The target is a Micrococcaceae protein annotated as exonuclease RNase T and DNA polymerase III, or possibly one domain of it: MIPGLDFVAIDFELANAKHSSICQIGLVKVRDGVLGKTHTHFVMPPAGQQNFGHRQIAVHGITRRMIDGADGWDLMLPRLEAFTGDLPLVAHNVVAERSMIRQTTEAIGLTPPPFTFYCTQRAAQLHLPGQESYRLNMLVESLGLPPLQHHDAGEDAAAAAHLAVRLSELSGISDVHALFPAMKPSPSANRASKKSD

The starting design is an 81-residue minibinder: MTIDEITELLFFGESEGISKKEIKEKLKKVGLIFTKKELKEKKEEIKNKPDGKFKLSNNIEISAKLYFKLIEVDSKYFYPN

In silico complex, binder last:
């Protein structure tokens, strides 16, 4: 339907305020602009990051008890890598998701994989200038995309995927690498030796 | 089965209602289920050919990198210790 629009949309929920506390992953693979199934999975955060903050629970409704028995990031990250292959990862606020992958991966003593990241918020700012808001829920409403009913990682990933497809339709750009602005190299990459961000 | 179907089955099949037994049976047919001894031998074979291509039992070719990841996830999933 849209040849060349291939990507994996992602979203994470956090157990607490630390980016190393991923407790839910949402995934949607898009091939030629067609959304596949939505995958939603609880994740057991790394040891030391399994406390749940009241602010986070208020937002997503996930409690510590709900994730009992969930697989850890050590199992989920290789699954994400294999599922993604060479496709870019797409998120609405991708800088946050990139940081969450990095910090959760480092918390279990591993090096983050070299994913390519694209941001639907920045793509929306580029292709739809002049919106009142570039928050995902507001863009979903203003563009008439499928509404968000529950605030879980799978629904948010699917919403970001729908937004990316709509931006491709509105701009006439079908190639996923042309649709999204390139992410600038982070200035903090030169400061990677600093502890804690 | 395609590579996408194999990866989806291994990683998300249970959440879609496919039993662990059925997942194991399907992965066995493509040659992804090993004893602990076979896993050690297979990992060494892949490590010795890091740029090689490997055929699964259904003749799908995969890179050494992907094959290693699949058997690593498989070993943790079906043989936790």
């Amino acid at each position: 339907m849209i040849p060349g629009l291939d990507f994996v949309a992602i979203d994470f929920e956090l157990a607490n305020a630390k980016h190393s506390s991923i407790c839910q992953i949402g995934l949607v693979k898009v091939r030629d602009g067609v959304l596949g199934k939505t995958h939603t999975h609880f994740v057991m955060p790394p040891a030391g990051q399994q406390n749940f903050g009241h602010r986070q629970i208020a937002v997503h409704g996930i409690t510590r008890r709900m994730i009992d028995g969930a697989d850890g990031w050590d199992l989920m990250l290789p699954r994400l890598e294999a599922f993604t292959g060479d496709l870019p990862l797409v998120a609405h606020n991708v800088v946050a998701e990139r940081s969450m992958i990095r910090q959760t991966t480092e918390a279990i003593g591993l090096t983050p994989p070299p994913f390519t990241f694209y941001c639907t918020q920045r793509a929306a700012q580029l292709h739809l200038p002049g919106q009142e808001s570039y928050r995902l829920n507001m863009l979903v409403e203003s563009l008439g995309l499928p509404p968000l009913q529950h605030h879980d990682a799978g629904e948010d990933a699917a919403a970001a995927a729908h937004l990316a497809v709509r931006l491709s339709e509105l701009s006439g750009i079908s190639d996923v690498h042309a649709l999204f602005p390139a992410m600038k190299p982070s200035p903090s990459a030169n400061r990677a030796s600093k502890k804690s961000d | 089965m395609t590579i996408d179907e194999i990866t989806e089955l291994l990683f998300f099949g249970e959440s879609e209602g496919i039993s662990k037994k059925e997942i194991k049976e399907k992965l066995k047919k493509v040659g992804l289920i090993f004893t602990k001894k076979e896993l050690k031998e297979k990992k060494e074979e892949i490590k010795n050919k890091p740029d090689g291509k490997f055929k699964l039992s259904n003749n799908i070719e995969i890179s050494a990198k992907l094959y290693f990841k699949l058997i690593e996830v498989d070993s943790k999933y079906f043989y936790p210790n």

The target site combines a helical stretch, Asp74 to Phe83, with strand residues Ile25, Leu27, Lys29, His39 and His41 and loop residues Arg31, Lys37, Gly85 and Asp86. The binder faces it with helices 1 and 4. All structures and outcomes here come from prediction, and none from measurement. Each step edits the parent, meaning the best binder so far.

Binder Glu8 rests against target His39, and binder Phe12 against target Leu27, His39, His41 and Phe83. Would p.Glu8Leu + p.Phe12Leu, both in helix 1, likely compromise the hold on the target?

Yes, the predicted hold weakens, and the parent stays. The variant has no reliable pose from which to read contacts. Losing the aromatic ring is a plausible cause, but either edit could be responsible.

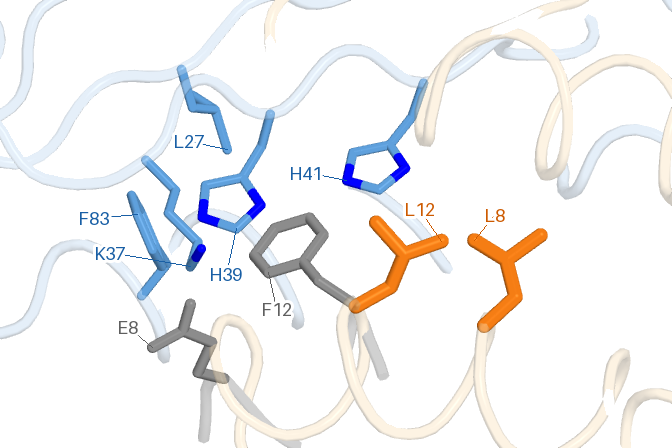
The edits p.Glu8Leu + p.Phe12Leu appear with target Leu27, Lys37, His39, His41 and Phe83, with old side chains gray, new ones orange and target residues blue. Here and below, any dashes link polar atoms that lie close in one sampled model; the description keeps to bonds found in a majority of the models.

In helix 4, binder Leu66 grazes target Ala82, while binder Leu70 has no lasting target contact. Would p.Leu66Gln + p.Leu70Ile be expected to bind less well than the parent?

No, far better binding is predicted, and both edits carry forward. Gln66 hydrogen-bonds to the backbone of target Ala82 and lies against target Gly85, while Ile70 just reaches that alanine. An amide can donate a hydrogen bond that leucine cannot, which may explain the gain, though the edits are not tested separately.

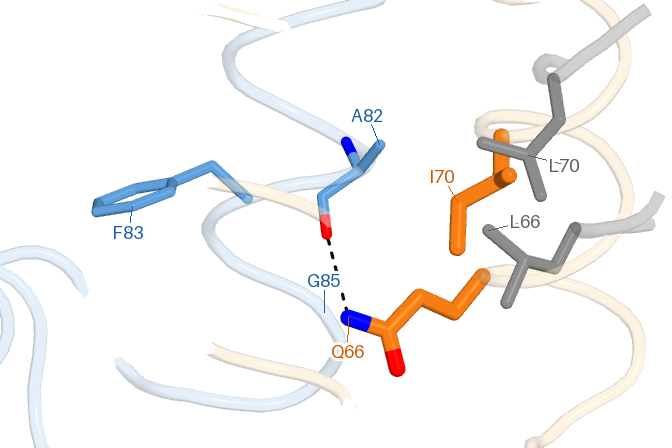
The edits p.Leu66Gln + p.Leu70Ile appear with target Ala82, Phe83 and Gly85.

Also in helix 4, binder Ala64 makes no regular target contact, and binder Val73 sits on target Pro78 and Arg79. Is p.Ala64Gly + p.Val73Glu predicted to be affinity-enhancing, affinity-reducing or neutral?

Affinity-reducing, by prediction, so the pair is dropped. Glu73 loses the valine's contacts and Gly64 makes none. Binder Lys76 leaves target Leu75, and binder Glu16 shifts its packing from target Lys37 to His41. Glutamate probably suits the nonpolar proline ring poorly, and glycine may also loosen the helix.

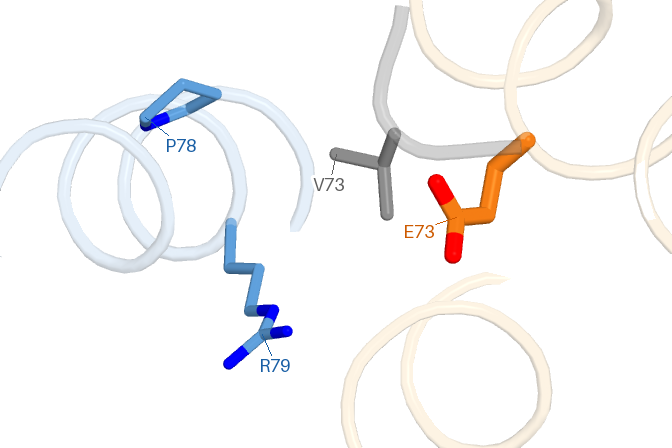
The edit p.Val73Glu is shown beside target Pro78 and Arg79.

Binder Glu16, in helix 1, lies against target Lys37, forms a salt bridge with it and hydrogen-bonds to target His39. Would you estimate that p.Glu16Lys improves, impairs or maintains binding?

It likely improves binding, and Lys16 joins the parent. The local contacts do not explain this, since the lysine puts a positive charge near target Lys37. Elsewhere, binder Leu10 gains a backbone hydrogen bond to target Arg79, binder Phe11 reaches target Ile25, and binder Lys76 meets target Asp74. A better overall seating may outweigh the lost salt bridge.

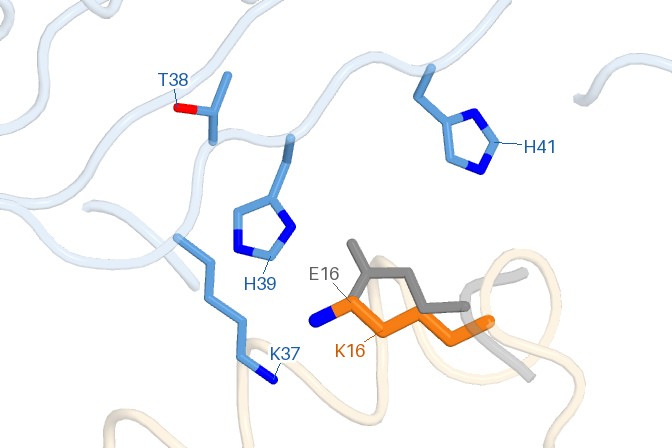
The edit p.Glu16Lys is drawn with target Lys37, Thr38, His39 and His41.

Binder Phe11, in helix 1, nestles among target Ile25, Leu27, His41, Met76, Arg79, Leu80 and Phe83, while its neighbor Phe12 covers target Leu27, His39, His41 and Phe83. Is p.Phe11Tyr + p.Phe12Leu predicted to be a stronger binder than the parent?

No, it is predicted to be far weaker and is discarded. No dependable bound structure emerges. Tyrosine may force a hydroxyl into a largely nonpolar pocket, and leucine offers less surface than the ring it replaces.

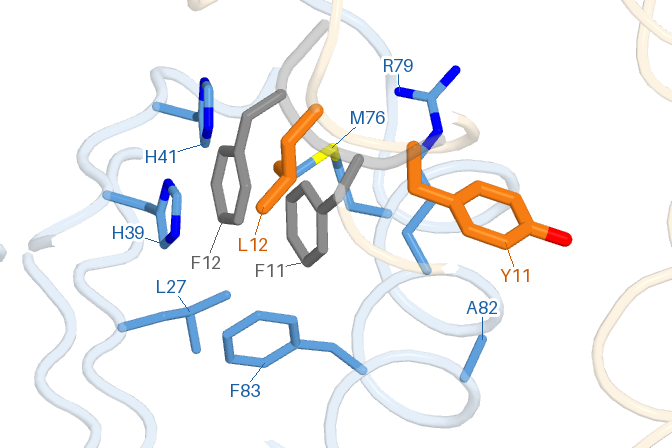
The edits p.Phe11Tyr + p.Phe12Leu appear with target Leu27, His39, His41, Met76, Arg79, Ala82 and Phe83.

Binder Phe12 touches target Leu27, His39, His41 and Phe83, and binder Ser15, one turn along, brushes target His41. Would p.Phe12Asn + p.Ser15Tyr likely compromise the binder's hold?

Yes, probably severely, so the parent stands. Asn12 hydrogen-bonds to both histidines but loses target Leu27 and Phe83, and Tyr15 finds no steady partner. Binder Phe11 also loses target Leu80. The new polar bonds seem a poor exchange for nonpolar packing, although Tyr15 may share the blame.

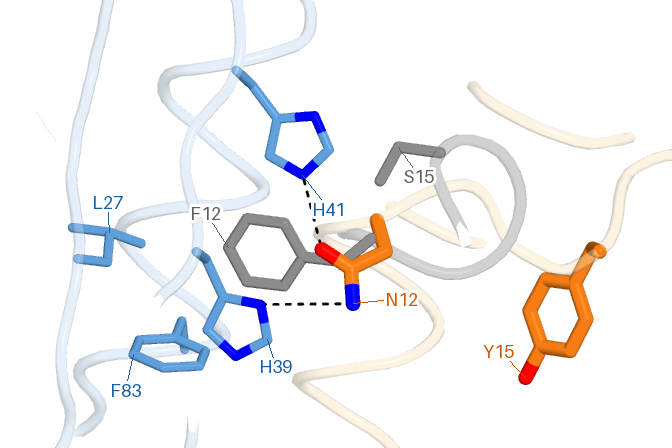
The edits p.Phe12Asn + p.Ser15Tyr are shown with target Leu27, His39, His41 and Phe83.

Binder Phe11 fills the pocket between the target's strands and helix, while binder Gln66 bonds to the backbone of target Ala82 and touches target Gly85. Would p.Phe11Leu + p.Gln66Arg be expected to bind less well than the parent?

Yes, much weaker binding is predicted, and neither edit is kept. Leu11 retains only target Arg79 and Phe83. Arg66 preserves the glutamine's contacts but comes close to target Lys29 and Arg31. An underfilled pocket and charge repulsion could both contribute.

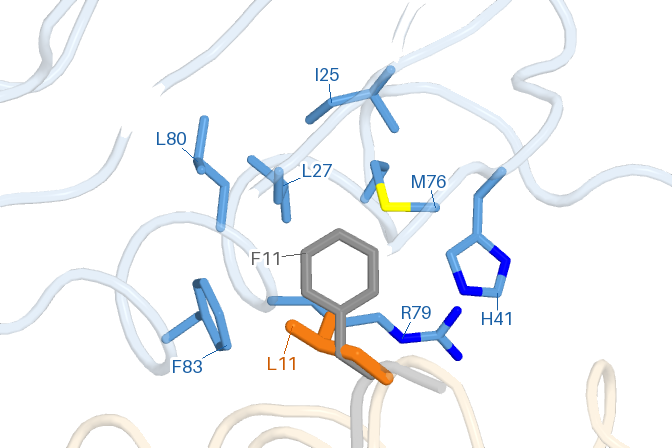
The edit p.Phe11Leu is drawn among target Ile25, Leu27, His41, Met76, Arg79, Leu80 and Phe83.

Binder Phe12 lies on target Leu27, His39, His41 and Phe83, and binder Glu72, in helix 4, leans on target Pro78. Would you classify p.Phe12Tyr + p.Glu72Trp as affinity-enhancing, affinity-reducing or neutral?

It is predicted to be strongly affinity-reducing, and the parent is retained. The variant cannot be placed with confidence. Both edits add bulk that the interface may not accommodate, but there are no contacts to confirm this.

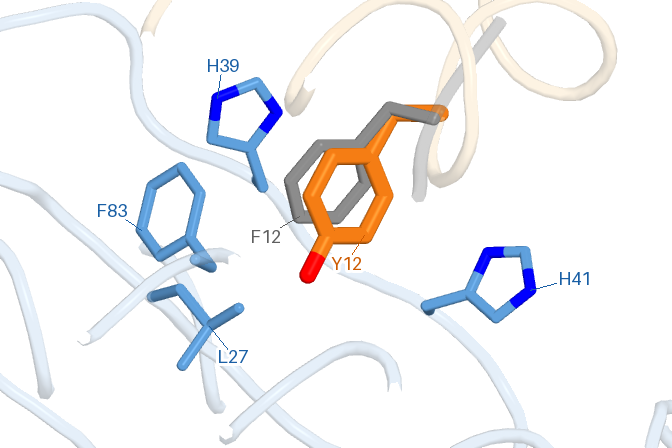
The edit p.Phe12Tyr appears with target Leu27, His39, His41 and Phe83.

Binder Asn59, in strand 2, has no persistent contact with the target. Is p.Asn59Gly likely to improve, impair or maintain binding?

It likely impairs binding, so Asn59 stays. Gly59 makes no steady contact either, leaving the result unexplained by the interface. Glycine's flexibility may unsettle the binder's own strand.

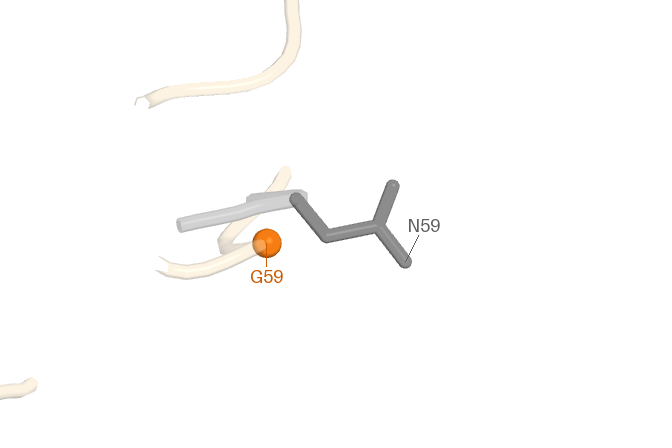
The edit p.Asn59Gly is shown with no target residue near enough to draw.

Binder Leu56, in strand 1, does not regularly touch the target, and binder Tyr77, in helix 4, skims target Leu75 and Arg79. Is p.Leu56Glu + p.Tyr77Gln expected to bind more strongly than the parent?

No, it is expected to bind far more weakly and is set aside. Gln77 hydrogen-bonds to target Arg79 and Glu56 stays out of contact, while binder Phe11 loses target Ile25 and binder Lys76 loses target Asp74. A charge replacing leucine may disturb the fold, or the tyrosine ring may matter more than its light contacts suggest.

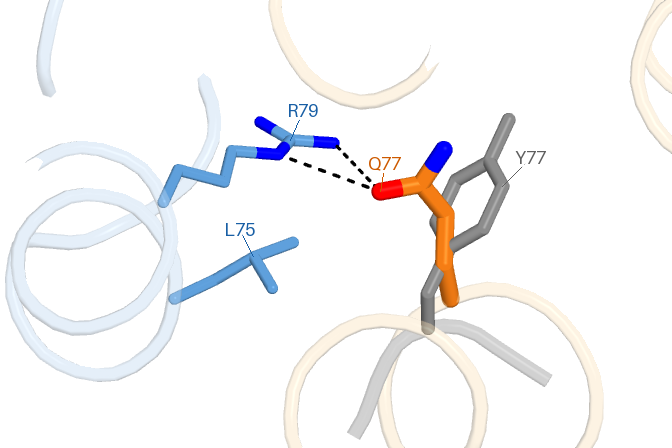
The edit p.Tyr77Gln is drawn beside target Leu75 and Arg79.

Binder Asp4, in helix 1, rests on target Lys29 and forms salt bridges with target Lys29 and Arg31. Would p.Asp4Glu likely compromise the hold on the target?

Yes, the hold probably loosens, and Asp4 remains. Glu4 still touches the lysine but bridges only to the arginine. Binder Phe11 loses target Ile25 and binder Glu72 loses target Pro78, though binder Tyr77 gains target Leu75. With charge unchanged, the extra methylene presumably misplaces the carboxylate.

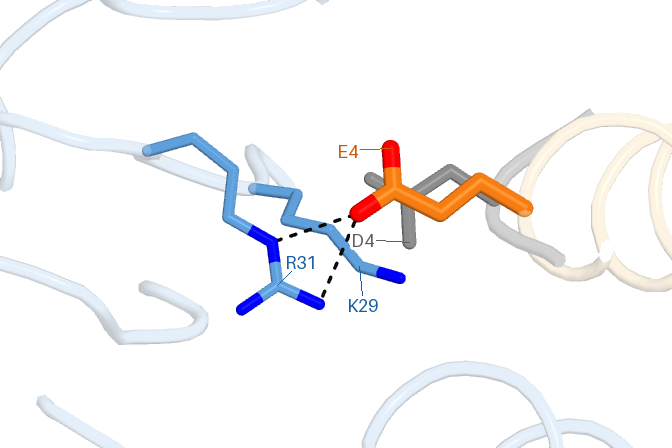
The edit p.Asp4Glu appears with target Lys29 and Arg31.

Binder Asp4 pairs its negative charge with target Lys29 and Arg31. Would p.Asp4Gln be expected to bind less well than the parent?

Yes, far weaker binding is expected, and the edit is dropped. No trustworthy pose is found. Glutamine is about as long as glutamate but cannot form salt bridges, so its larger predicted loss suggests that charge matters here as well as length.

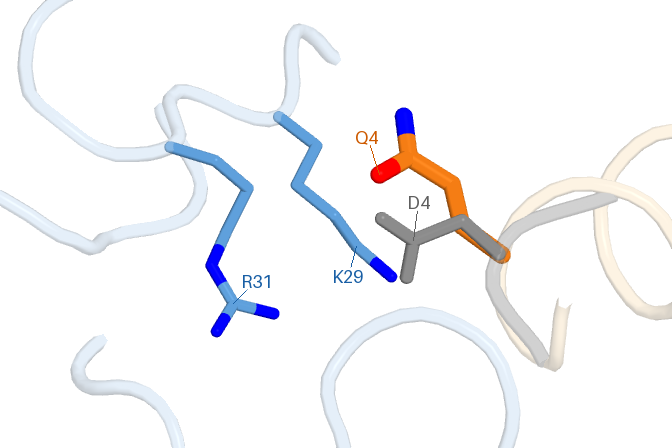
The edit p.Asp4Gln is shown beside target Lys29 and Arg31.

Binder Phe11 occupies the pocket that includes target Leu27, Met76 and Phe83. In helix 4, binder Lys69 lies along target Glu81 and Ala82, forming a salt bridge with the glutamate. Should p.Phe11Asp + p.Lys69Gln be classed as affinity-enhancing, affinity-reducing or neutral?

The prediction is sharply affinity-reducing, leaving the parent unchanged. The bound arrangement is too uncertain to read. Burying a carboxylate among nonpolar side chains is probably costly, and glutamine could not keep the lysine's salt bridge.

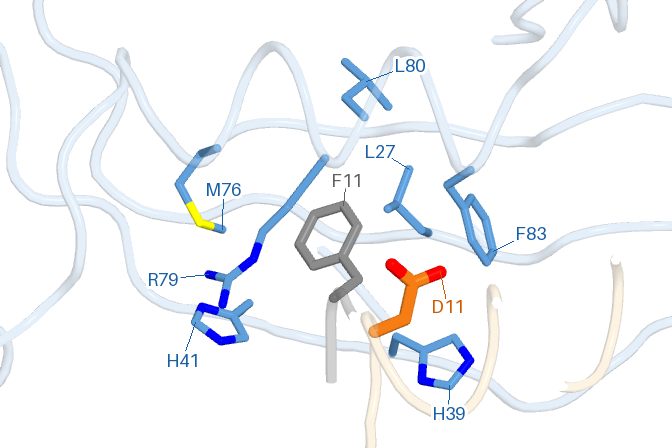
The edit p.Phe11Asp is laid onto the parent's pose, with target Leu27, His39, His41, Met76, Arg79, Leu80 and Phe83.

Binder Ile70 makes only glancing contact with target Ala82. Would you estimate that p.Ile70Met improves, impairs or maintains binding?

It likely impairs binding greatly, so Ile70 is kept. Met70 grazes the same alanine, and binder Lys76 loses target Asp74, which hardly accounts for so large an effect. The branched isoleucine may brace helix 4 within the binder better than flexible methionine does.

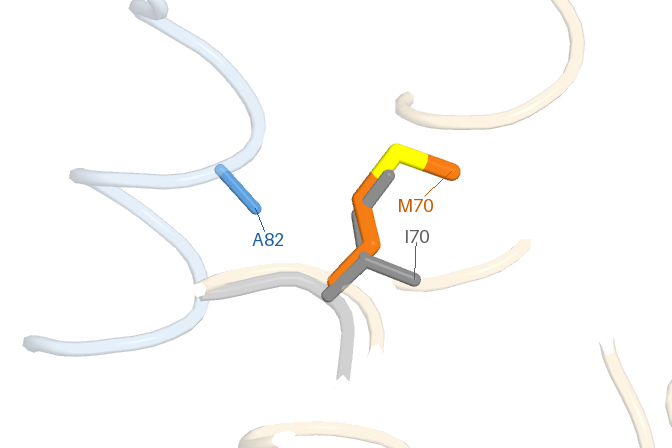
The edit p.Ile70Met is drawn with target Ala82.

Binder Glu72 rests on target Pro78, while binder Asp74, also in helix 4, has no stable target contact. Is p.Glu72Asn + p.Asp74Leu predicted to be a stronger binder than the parent?

Yes, it is predicted to be far stronger and becomes the parent. Asn72 only brushes the proline, and Leu74 stays off the target. Binder Lys69 switches its salt bridge from target Glu81 to Asp86 and hydrogen-bonds to the backbone of target Gly85, and binder Tyr77 settles on target Leu75. Binder Phe11 and Lys76 lose target Leu80 and Asp74, respectively. Removing two acidic side chains may let helix 4 sit more favorably, but neither edit can be credited alone.

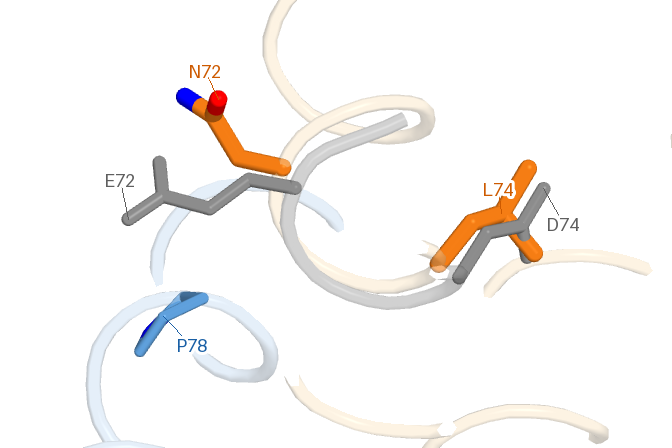
The edits p.Glu72Asn + p.Asp74Leu appear with target Pro78.

Binder Phe12 still covers target Leu27, His39, His41 and Phe83, and binder Gln66 bonds to the backbone of target Ala82. Would p.Phe12Val + p.Gln66Leu likely compromise the binder's hold?

Yes, it likely would, and the pair is not adopted. Val12 scarcely reaches the histidines, and Leu66 touches the alanine without a hydrogen bond. Binder Thr7 and Glu8 gain hydrogen bonds to target Lys29 and His39, respectively, but binder Leu10 and Lys69 lose their links to target Arg79 and Asp86. The gains apparently cannot offset the lost packing and polar bonds.

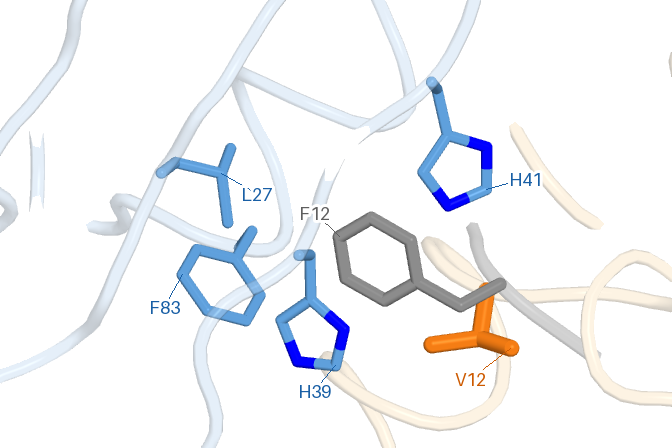
The edit p.Phe12Val is shown with target Leu27, His39, His41 and Phe83.

Binder Phe12 contacts target Leu27, His39, His41 and Phe83, while binder Lys76, in helix 4, lightly touches target Asp74, Leu75 and Pro78. Would p.Phe12Tyr + p.Lys76Thr be expected to bind less well than the parent?

Yes, much weaker binding is predicted, and the parent stays. Tyr12 hydrogen-bonds to target His39 and keeps the ring's contacts except target Leu27, while Thr76 touches what the lysine did. Binder Phe11 trades target Ile25 for Leu80. The hydroxyl may draw the ring off its nonpolar seat, though threonine could also weaken helix 4.

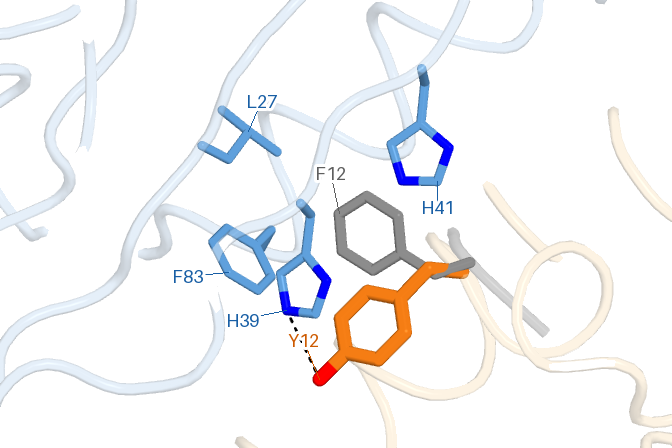
The edit p.Phe12Tyr is drawn beside target Leu27, His39, His41 and Phe83.

The best design overall carries p.Glu16Lys + p.Leu66Gln + p.Leu70Ile + p.Glu72Asn + p.Asp74Leu, has a confidently modelled interface and is predicted to bind far better than the start: MTIDEITELLFFGESKGISKKEIKEKLKKVGLIFTKKELKEKKEEIKNKPDGKFKLSNNIEISAKQYFKIINVLSKYFYPN

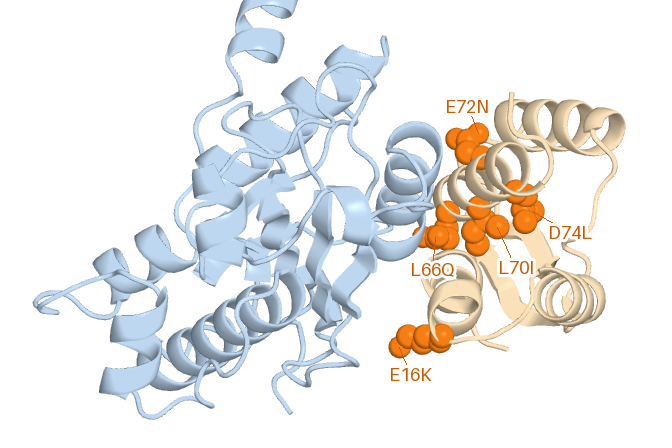
The whole final complex is shown with the target pale blue, the binder pale orange and the side chains that differ from the start as orange spheres.

The predictions favor a binder with two phenylalanines on helix 1: Phe11 against target Ile25, Leu27, Met76, Arg79 and Phe83, and Phe12 against target Leu27, His39, His41 and Phe83. Every variant with a smaller, polar or hydroxyl-bearing replacement fares worse, although each carries a second edit. At binder position 4, they favor a short acidic side chain that pairs with both target Lys29 and Arg31. At binder position 16, lysine is preferred to glutamate despite the nearby like charge.

On helix 4, the favored design offers Gln66 and Lys69 as hydrogen-bond donors to the target backbone, with the lysine also reaching target Asp86. Binder Val73 and Tyr77 supply nonpolar surface for target Pro78 and Leu75. Binder Ile70 is preferred to methionine, and Asn72 with Leu74 to the original acidic pair, though all three have little or no target contact. The predictions argue against shrinking either phenylalanine or adding polarity to it, lengthening or neutralizing binder Asp4, and placing glycine at binder position 59. Less certainly, since the evidence comes from paired edits, they also disfavor glutamate at binder positions 56 and 73 and arginine at 66.